Changing a nanobody against a DUF4440 domain-containing protein from Nocardia

Target, the Nocardia DUF4440 domain-containing protein: MSADEARLLELLDAQTAAWAAGDGVAFAATFTEDADFVSVIGEFVRGRARLAEVMQQGFDGFMKGTRLSSPRETTIRFPAPDVAVLVTNGVCVLRDGANTCRSEDLSIQTRTAVRVNGQWLFTSFQNTRIRSAP

Starting nanobody, numbered sequentially along its chain: QVQLVESGGGLVQAGGSLRLSCAASGFIKGIVLSGWYRQAPGKQRELVAAILIDGEIIYADFVEGRFTISRGNAKNTVYLQMNSLSVEDTAVYYCATLHEKSKDFYTLYWGQGTQVTVSS

In silico complex, binder last:
């Protein structure tokens, strides 16, 4: 079996791939059924099913054609054997074919992951816009 | 901190081969995973291959046996042998390393990337 770290990186990659594909169901599938999602503007979305719906509406509309940038830094911490906390720093939503983030668009994100039935899934997400920082 | 420097990219004809190298310097202790990602213009950065500290290797499905990841003796160098290249392999290739900075705390570092261009 791969190390838990590698599986968590794969989970993160699956989430960003779902965004690039504009697939709300696939995006929400990286979360537990009862996950909490807090957007950069403070919108609170509860649960996988609602998250899939909200994300799909966005991908069909104002998020169409967007991608998530690769983070400049990713950290993973295991406060307990079946719990991980991930921080991705220096990320943005890339629009209009852009390949690099504008400094005013940079965010830092935190995620909590849990192991459920042998699989890692995210159970929380929060996105914070970085003010005056790279 | 850690600096990762990729080399070995360039222009190659379809069917050809390239060998990418990545050298880590600075604080290089605690590497538990080394790998290669790639990003084509307008596409998401994607895993190509990774090697774990215990020797386990992961390849993306699109590799289809064409690429081989390996690690240098000192564990601060990782290689990607790329054979049977096609136009779809054109991308910037990034080295990545995951370091255990302290017990149960890991940081992922990235290189600046090396361009691979496959012409038909």
């Amino acid at each position: 079996m791969s190390a838990d770290e590698a599986r968590l990186l794969e989970l993160l990659d699956a989430q960003t791939a779902a965004w690039a594909a504009g697939d709300g169901v696939a995006f929400a599938a990286t979360f537990t059924e009862d996950a909490d999602f807090v957007s950069v503007i403070g919108e609170f979305v509860r649960g996988r099913a609602r998250l899939a719906e909200v994300m799909q509406q966005g991908f069909d509309g104002f998020m169409k054609g967007t991608r998530l940038s690769s983070p400049r830094e990713t950290t993973i911490r295991f406060p307990a054997p079946d719990v991980a906390v991930l921080v991705t720093n220096g990320v943005c939503v890339l629009r209009d074919g852009a390949n690099t983030c504008r400094s005013e668009d940079l965010s830092i994100q935190t995620r909590t992951a849990v192991r459920v039935n042998g699989q890692w899934l995210f159970t929380s997400f929060q996105n914070t816009r970085i003010r005056s920082a790279p | 901190q850690v600096q990762l420097v990729e080399s070995g990219g360039g222009l190659v004809q379809a069917g050809g081969s390239l060998r990418l190298s990545c050298a880590a310097s600075g604080f290089i202790k605690g590497i538990v995973l080394s790998g290669w990602y790639r990003q084509a213009p307008g596409k998401q950065r994607e895993l190509v291959a990774a090697i774990l500290i215990d020797g386990e290797i992961i390849y993306a499905d699109f590799v289809e046996g064409r690429f081989t990841i390996s690690r240098g003796n000192a564990k601060n160098t990782v290689y990607l042998q790329m054979n049977s290249l096609s136009v779809e392999d054109t991308a910037v290739y990034y080295c990545a390393t995951l370091h255990e900075k302290s017990k149960d705390f890991y940081t992922l570092y990235w290189g600046q990337g090396t361009q691979v261009t496959v012409s038909s």

All structures and binding effects here are inferred by computation, and none has been measured.

1. Does Thr107→Arg, in the binder's CDR3, leave predicted affinity unchanged? Result: no, predicted affinity increases, and the change is kept. Both side chains rest against target Thr75, so the contacts do not explain the gain. Attraction to the nearby target Glu73 is plausible, although this model shows no salt bridge.

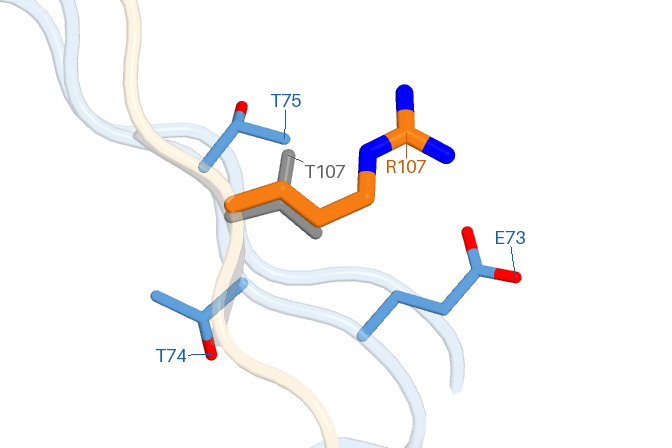
Thr107→Arg, with the old side chain in gray, the new one in orange, and target Glu73, Thr74 and Thr75 in blue. The close-ups each come from a single predicted structure, whose polar contacts are dashed; only those that persist from model to model count as bonds in the text.

2. Is the CDR3 variant Phe105→Leu a stronger predicted binder than the best design so far? Result: no, it is predicted to be weaker, and Phe105 stays. The ring lies across Thr75 and Arg77 on a target strand, whereas leucine reaches only Arg77. A broad, flat side chain probably covers this surface better.

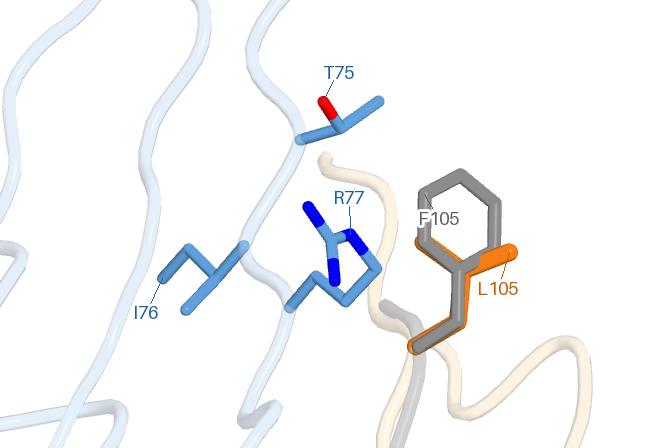
Phe105→Leu beside target Thr75, Ile76 and Arg77.

3. Is the variant with Lys29→Asp in CDR1 and Asp104→Asn in CDR3 expected to bind less well than the best design so far? Result: no, it is expected to bind better, and both changes are kept. Binder position 29 has no lasting target contact before or after. Asn104, like the aspartate, lies against target Phe78 and shares a backbone hydrogen bond with it. The contacts leave the gain unexplained, and neither change can be credited alone.

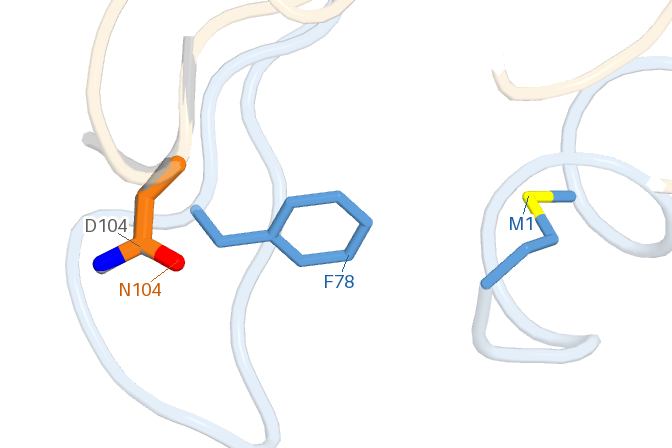
Asp104→Asn with target Met1 and Phe78.

4. How does Ile53→Lys, in CDR2, look for predicted binding? Result: unremarkable, with predicted binding about level with the best design so far, so Ile53 stays. Neither side chain holds a steady contact with the target, which may be why the added charge matters so little.

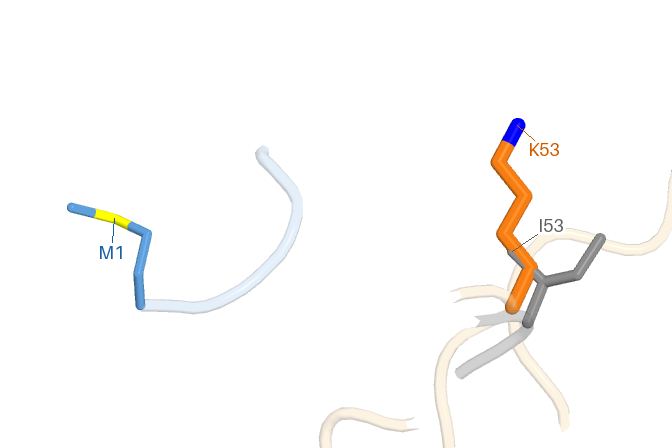
Ile53→Lys with target Met1.

5. Does Leu33→Ile, in CDR1, leave computed affinity where it is? Result: no, computed affinity rises, and this variant becomes the best design so far. Leucine meets only Ala6 of the target's first helix, while isoleucine also meets Ser2 and Glu5. The two are equally large, so branching closer to the backbone probably gives a better fit against the helix.

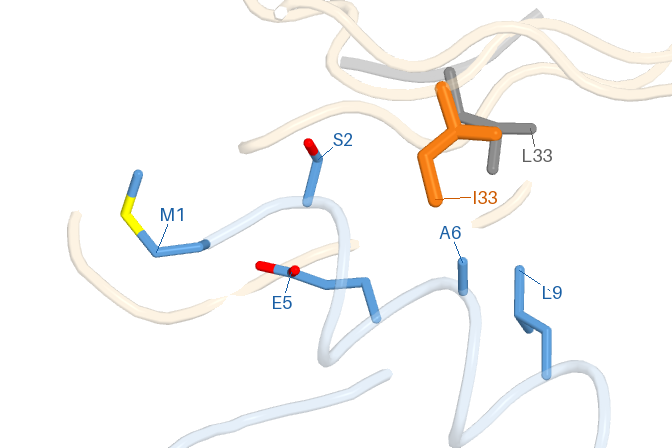
Leu33→Ile with target Met1, Ser2, Glu5, Ala6 and Leu9.

6. Is the variant with Leu52→Phe in CDR2 and Phe105→Val in CDR3 a stronger predicted binder than the best design so far? Result: no, it is predicted to be far weaker and is dropped. Beforehand, binder Leu52 sits on target Ser2, Ala3 and Ala6, and binder Phe105 covers target Thr75 and Arg77. The variant cannot be placed reliably, so its contacts are unknown. Crowding at the helix, lost coverage of the strand, or both could be responsible.

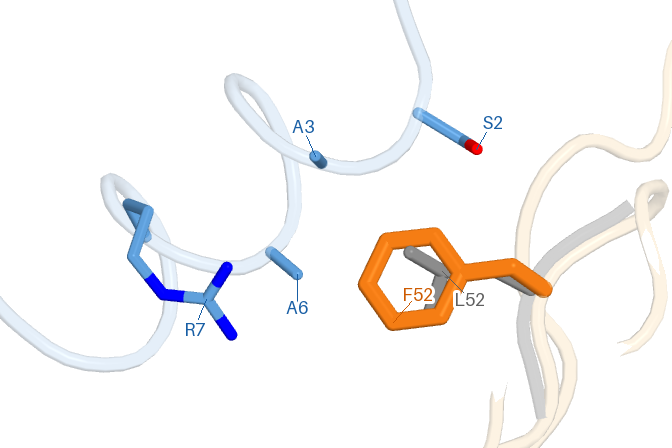
Leu52→Phe, with the variant laid onto the earlier design's pose beside target Ser2, Ala3, Ala6 and Arg7.

7. Is the CDR3 variant Tyr106→Arg modelled to bind less well than the best design so far? Result: yes, far less well in the model, and Tyr106 stays. Tyrosine hydrogen-bonds to target Glu5, nestles against Glu5, Ile76 and Phe78, and pairs its backbone with that of Ile76. Arginine keeps the packing and backbone bond and forms a salt bridge with Glu5, while binder Leu98 gains contact with target Ile76. These contacts do not account for the loss. Perhaps a flexible, charged chain replaces tyrosine's ring poorly in this partly hydrophobic spot.

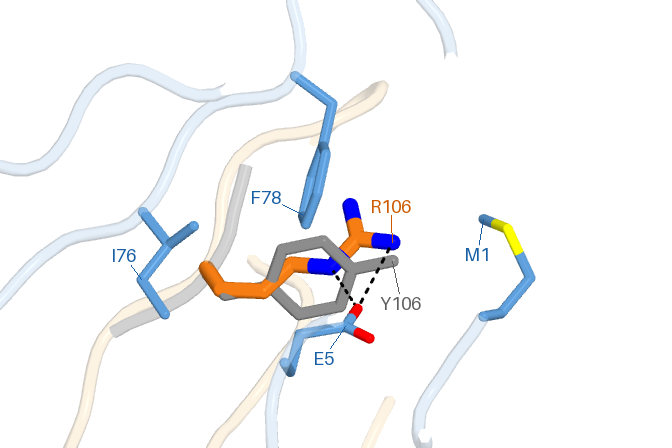
Tyr106→Arg among target Met1, Glu5, Ile76 and Phe78.

8. How does Ile58→Val, in CDR2, look for predicted binding? Result: poor; predicted binding falls below the best design so far, and Ile58 stays. Isoleucine grazes Ala6, Arg7 and Glu10 on the target helix. Valine, a carbon smaller, no longer reaches Ala6, which suggests that even this light contact is useful.

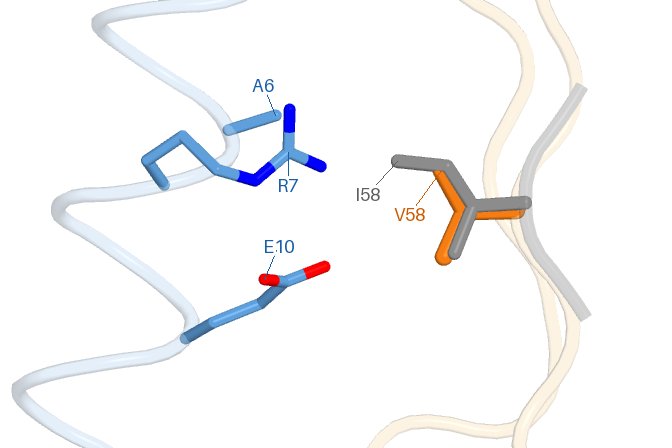
Ile58→Val beside target Ala6, Arg7 and Glu10.

9. Do Leu52→Tyr and Ile53→Tyr, together in CDR2, leave predicted affinity intact? Result: no, predicted affinity drops sharply, and neither is kept. Leu52's close fit on target Ser2, Ala3 and Ala6 gives way to glancing contact with Ser2, Ala6 and Arg7. Ile53 brushes target Ser2 in the best design so far, but Tyr53 finds no stable partner. Elsewhere, binder Ile33 loses target Glu5, binder Tyr106 loses its packing against target Ile76, and binder Arg107 loses the salt bridge it has by now formed with target Glu73. The added bulk may shift the whole binder.

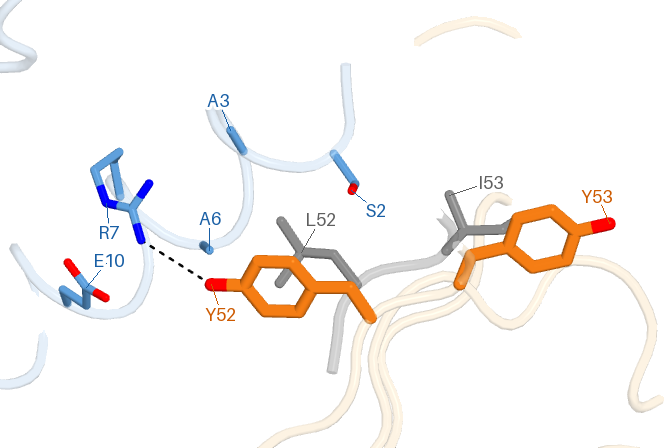
Leu52→Tyr and Ile53→Tyr with target Ser2, Ala3, Ala6, Arg7 and Glu10.

10. Is the variant with Leu52→Tyr alone a stronger predicted binder than the best design so far? Result: no, it is predicted to be much weaker, and Leu52 stays. Tyrosine keeps target Ser2 and Ala3 but loses Ala6. This change is therefore damaging without any change at binder position 53. The target's small helix residues seem to suit leucine better than a large ring, which also fits the variant containing Phe52.

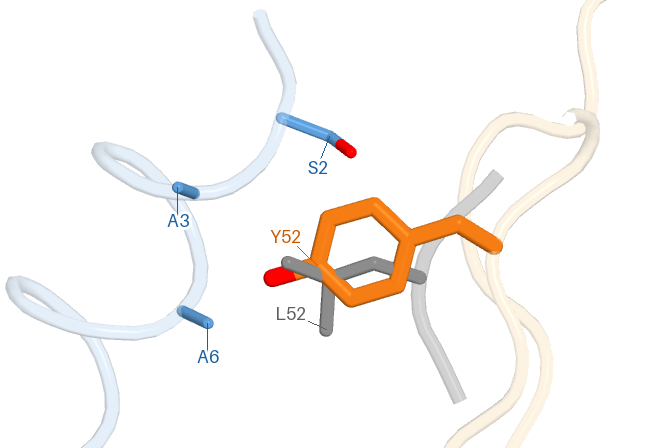
Leu52→Tyr beside target Ser2, Ala3 and Ala6.

11. Is the CDR2 variant Glu56→Lys expected to bind less well than the best design so far? Result: yes, expected binding is far poorer, and Glu56 stays. Glutamate lightly touches target Ala3 and Arg7, whereas lysine puts a positive charge close to that arginine. Binder Leu52 also loses target Ala3, and binder Arg107 loses its salt bridge to target Glu73. Repulsion in place of a mild attraction probably unsettles the interface.

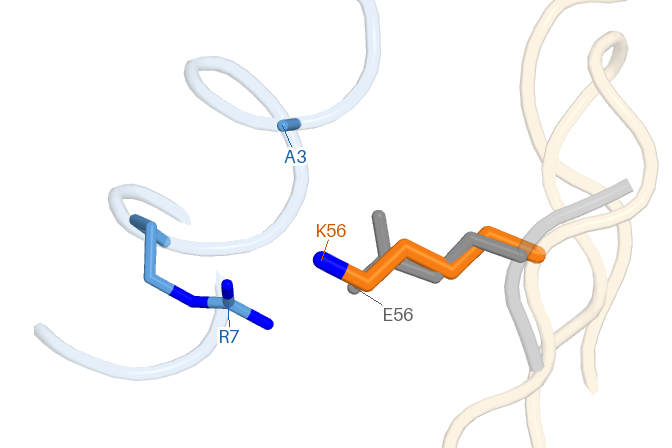
Glu56→Lys with target Ala3 and Arg7.

12. How does Ile58→Leu, in CDR2, look for computed binding? Result: neutral, with computed binding about unchanged, so the best design so far keeps Ile58. Leucine preserves the light contacts with target Ala6, Arg7 and Glu10. Taken with the valine variant, this suggests that reach matters more here than the position of the branch.

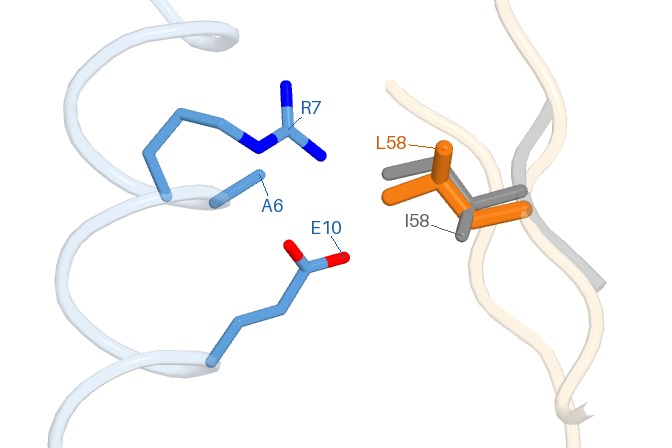
Ile58→Leu beside target Ala6, Arg7 and Glu10.

13. Does Leu108→Ser, in CDR3, leave predicted affinity intact? Result: no, predicted affinity drops, and Leu108 stays. Leucine presses against target Leu9 and Thr74 and shares a backbone hydrogen bond with Thr74. Serine keeps the Thr74 contacts and adds a hydrogen bond to that residue's backbone, but gives up Leu9. Elsewhere, binder Gly42, Arg45 and Arg107 gain contacts with target Asn99, Ser70 and Glu73 respectively, while binder Leu52 loses target Ala3. The additions apparently cannot repay the lost hydrophobic packing.

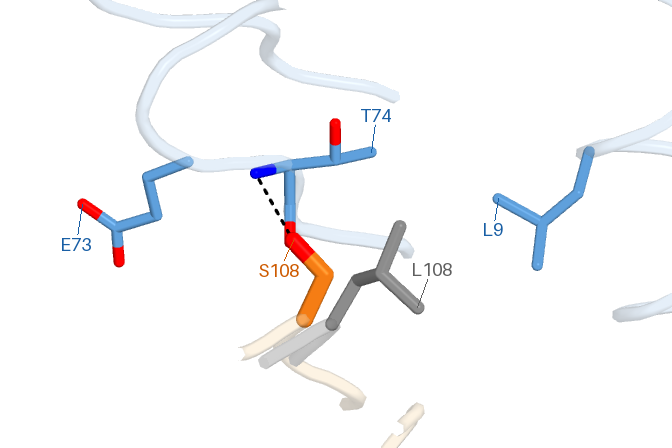
Leu108→Ser with target Leu9, Glu73 and Thr74.

14. Is the variant with Glu56→Ala in CDR2 and Phe105→Leu in CDR3 a stronger predicted binder than the best design so far? Result: no, it is predicted to be far weaker and is discarded. Alanine loses glutamate's light touch on target Ala3 and Arg7, and leucine only skims target Thr75, Ile76 and Arg77. Phe105→Leu alone costs less in variant 2, so removing the negative charge may add to the harm, although the two variants start from different designs.

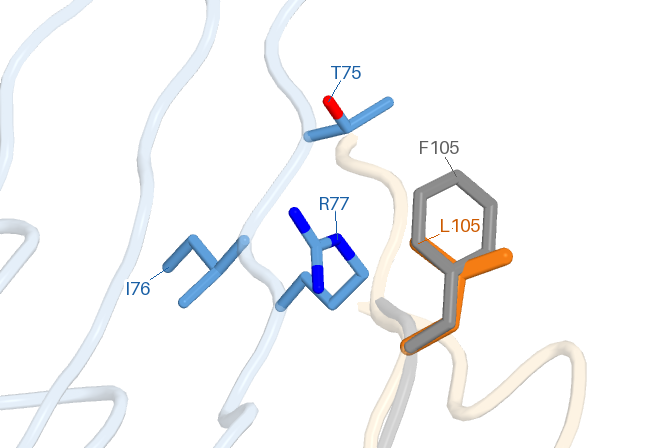
Phe105→Leu with target Thr75, Ile76 and Arg77.

15. Is the CDR1 variant Val32→Ser modelled to bind less well than the best design so far? Result: yes, modelled binding is much worse, and Val32 stays. Valine only just reaches target Ser2, serine has no persistent contact, and binder Tyr106 stops packing against target Ile76. So faint a direct contact hardly explains so large a loss. Valine may instead support the shape of the binder's loops.

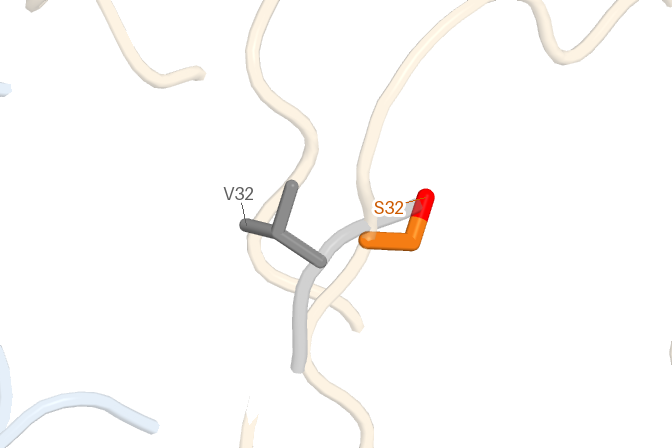
Val32→Ser, with the old binder laid onto the new pose and no target residue close enough to be drawn.

16. How do Asn104→Lys and Tyr106→Trp, together in CDR3, look for predicted binding? Result: very poor; predicted binding deteriorates greatly, and neither is kept. In the best design so far, binder Asn104 and Tyr106 pair their backbones with target Phe78 and Ile76, and the tyrosine hydrogen-bonds to target Glu5. No trustworthy arrangement emerges for the variant. Tryptophan is bulkier and lacks the hydroxyl, which may matter, but its effect cannot be separated from that of lysine.

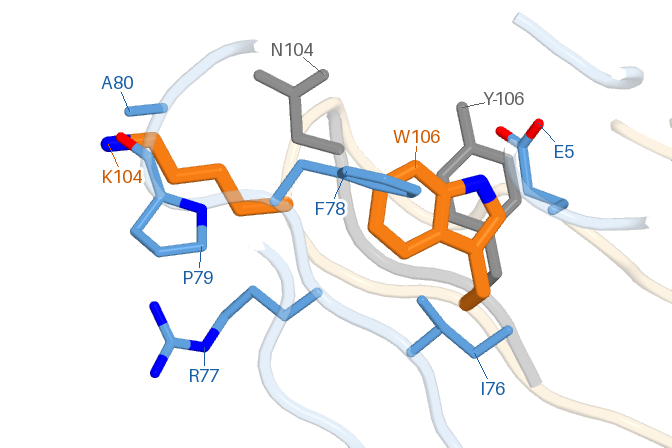
Tyr106→Trp and Asn104→Lys, with the variant laid onto the earlier design's pose near target Glu5 and Ile76 to Ala80.

17. Does Tyr106→Met, in CDR3, leave computed affinity intact? Result: no, computed affinity falls steeply, and Tyr106 stays. The variant's position on the target is too uncertain to assign contacts. Methionine is hydrophobic, but has neither a ring to set against target Ile76 and Phe78 nor a hydroxyl for target Glu5. Together with the arginine and tryptophan variants, this suggests that the site needs tyrosine's particular combination of shape and hydrogen bonding.

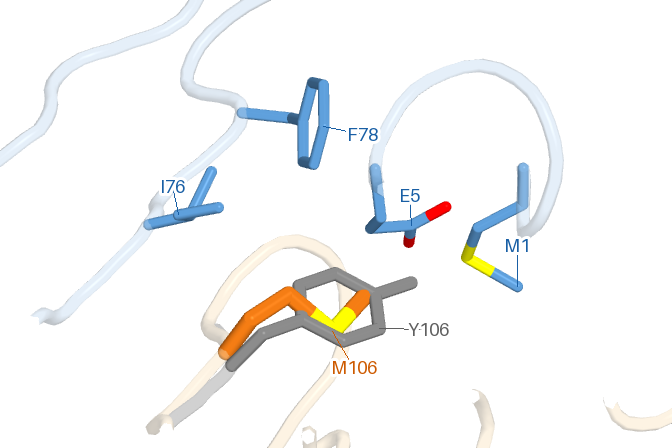
Tyr106→Met with target Met1, Glu5, Ile76 and Phe78.

The best design overall is variant 5, which carries Lys29→Asp, Leu33→Ile, Asp104→Asn and Thr107→Arg. It is predicted to bind far better than the starting nanobody, and its interface is modelled with confidence.

Final sequence: QVQLVESGGGLVQAGGSLRLSCAASGFIDGIVISGWYRQAPGKQRELVAAILIDGEIIYADFVEGRFTISRGNAKNTVYLQMNSLSVEDTAVYYCATLHEKSKNFYRLYWGQGTQVTVSS

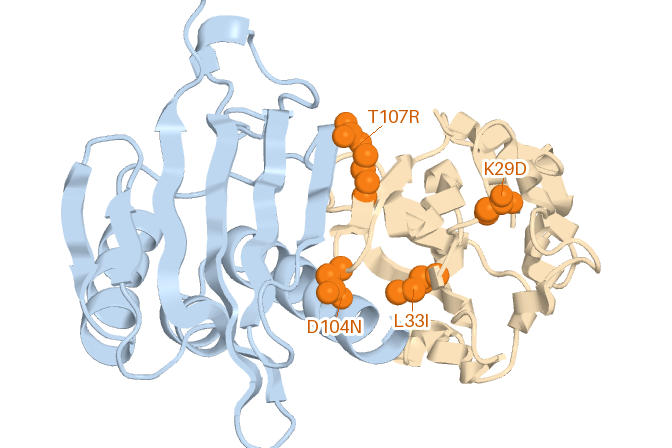
The final complex, with the target in pale blue, the binder in pale orange, and side chains that differ from the start as orange spheres.

Against this target, the predictions favor a CDR3 whose backbone at positions 104, 106 and 108 pairs with target Phe78, Ile76 and Thr74. Along that stretch of the binder, they favor a phenylalanine ring at 105, tyrosine at 106, arginine at 107 to pair with target Glu73, and a hydrophobic leucine at 108 to reach target Leu9. Binder Asn104 and Asp29 are supported only as a pair. Binder Leu98 meets target Glu5, framework Gly42 and Lys43 hydrogen-bond to target Arg67, and framework Gln44 rests on target Ala17, but none of these is varied.

At the target's first helix, the predictions favor aliphatic binder side chains: isoleucine at 33, leucine at 52, isoleucine or leucine at 58, and valine at 32. They also favor a negative charge at 56, near target Arg7. They count against a large ring at 52, a positive charge at 56, smaller side chains at 32, 58, 105 or 108, and every tested replacement of Tyr106, even one that adds a salt bridge.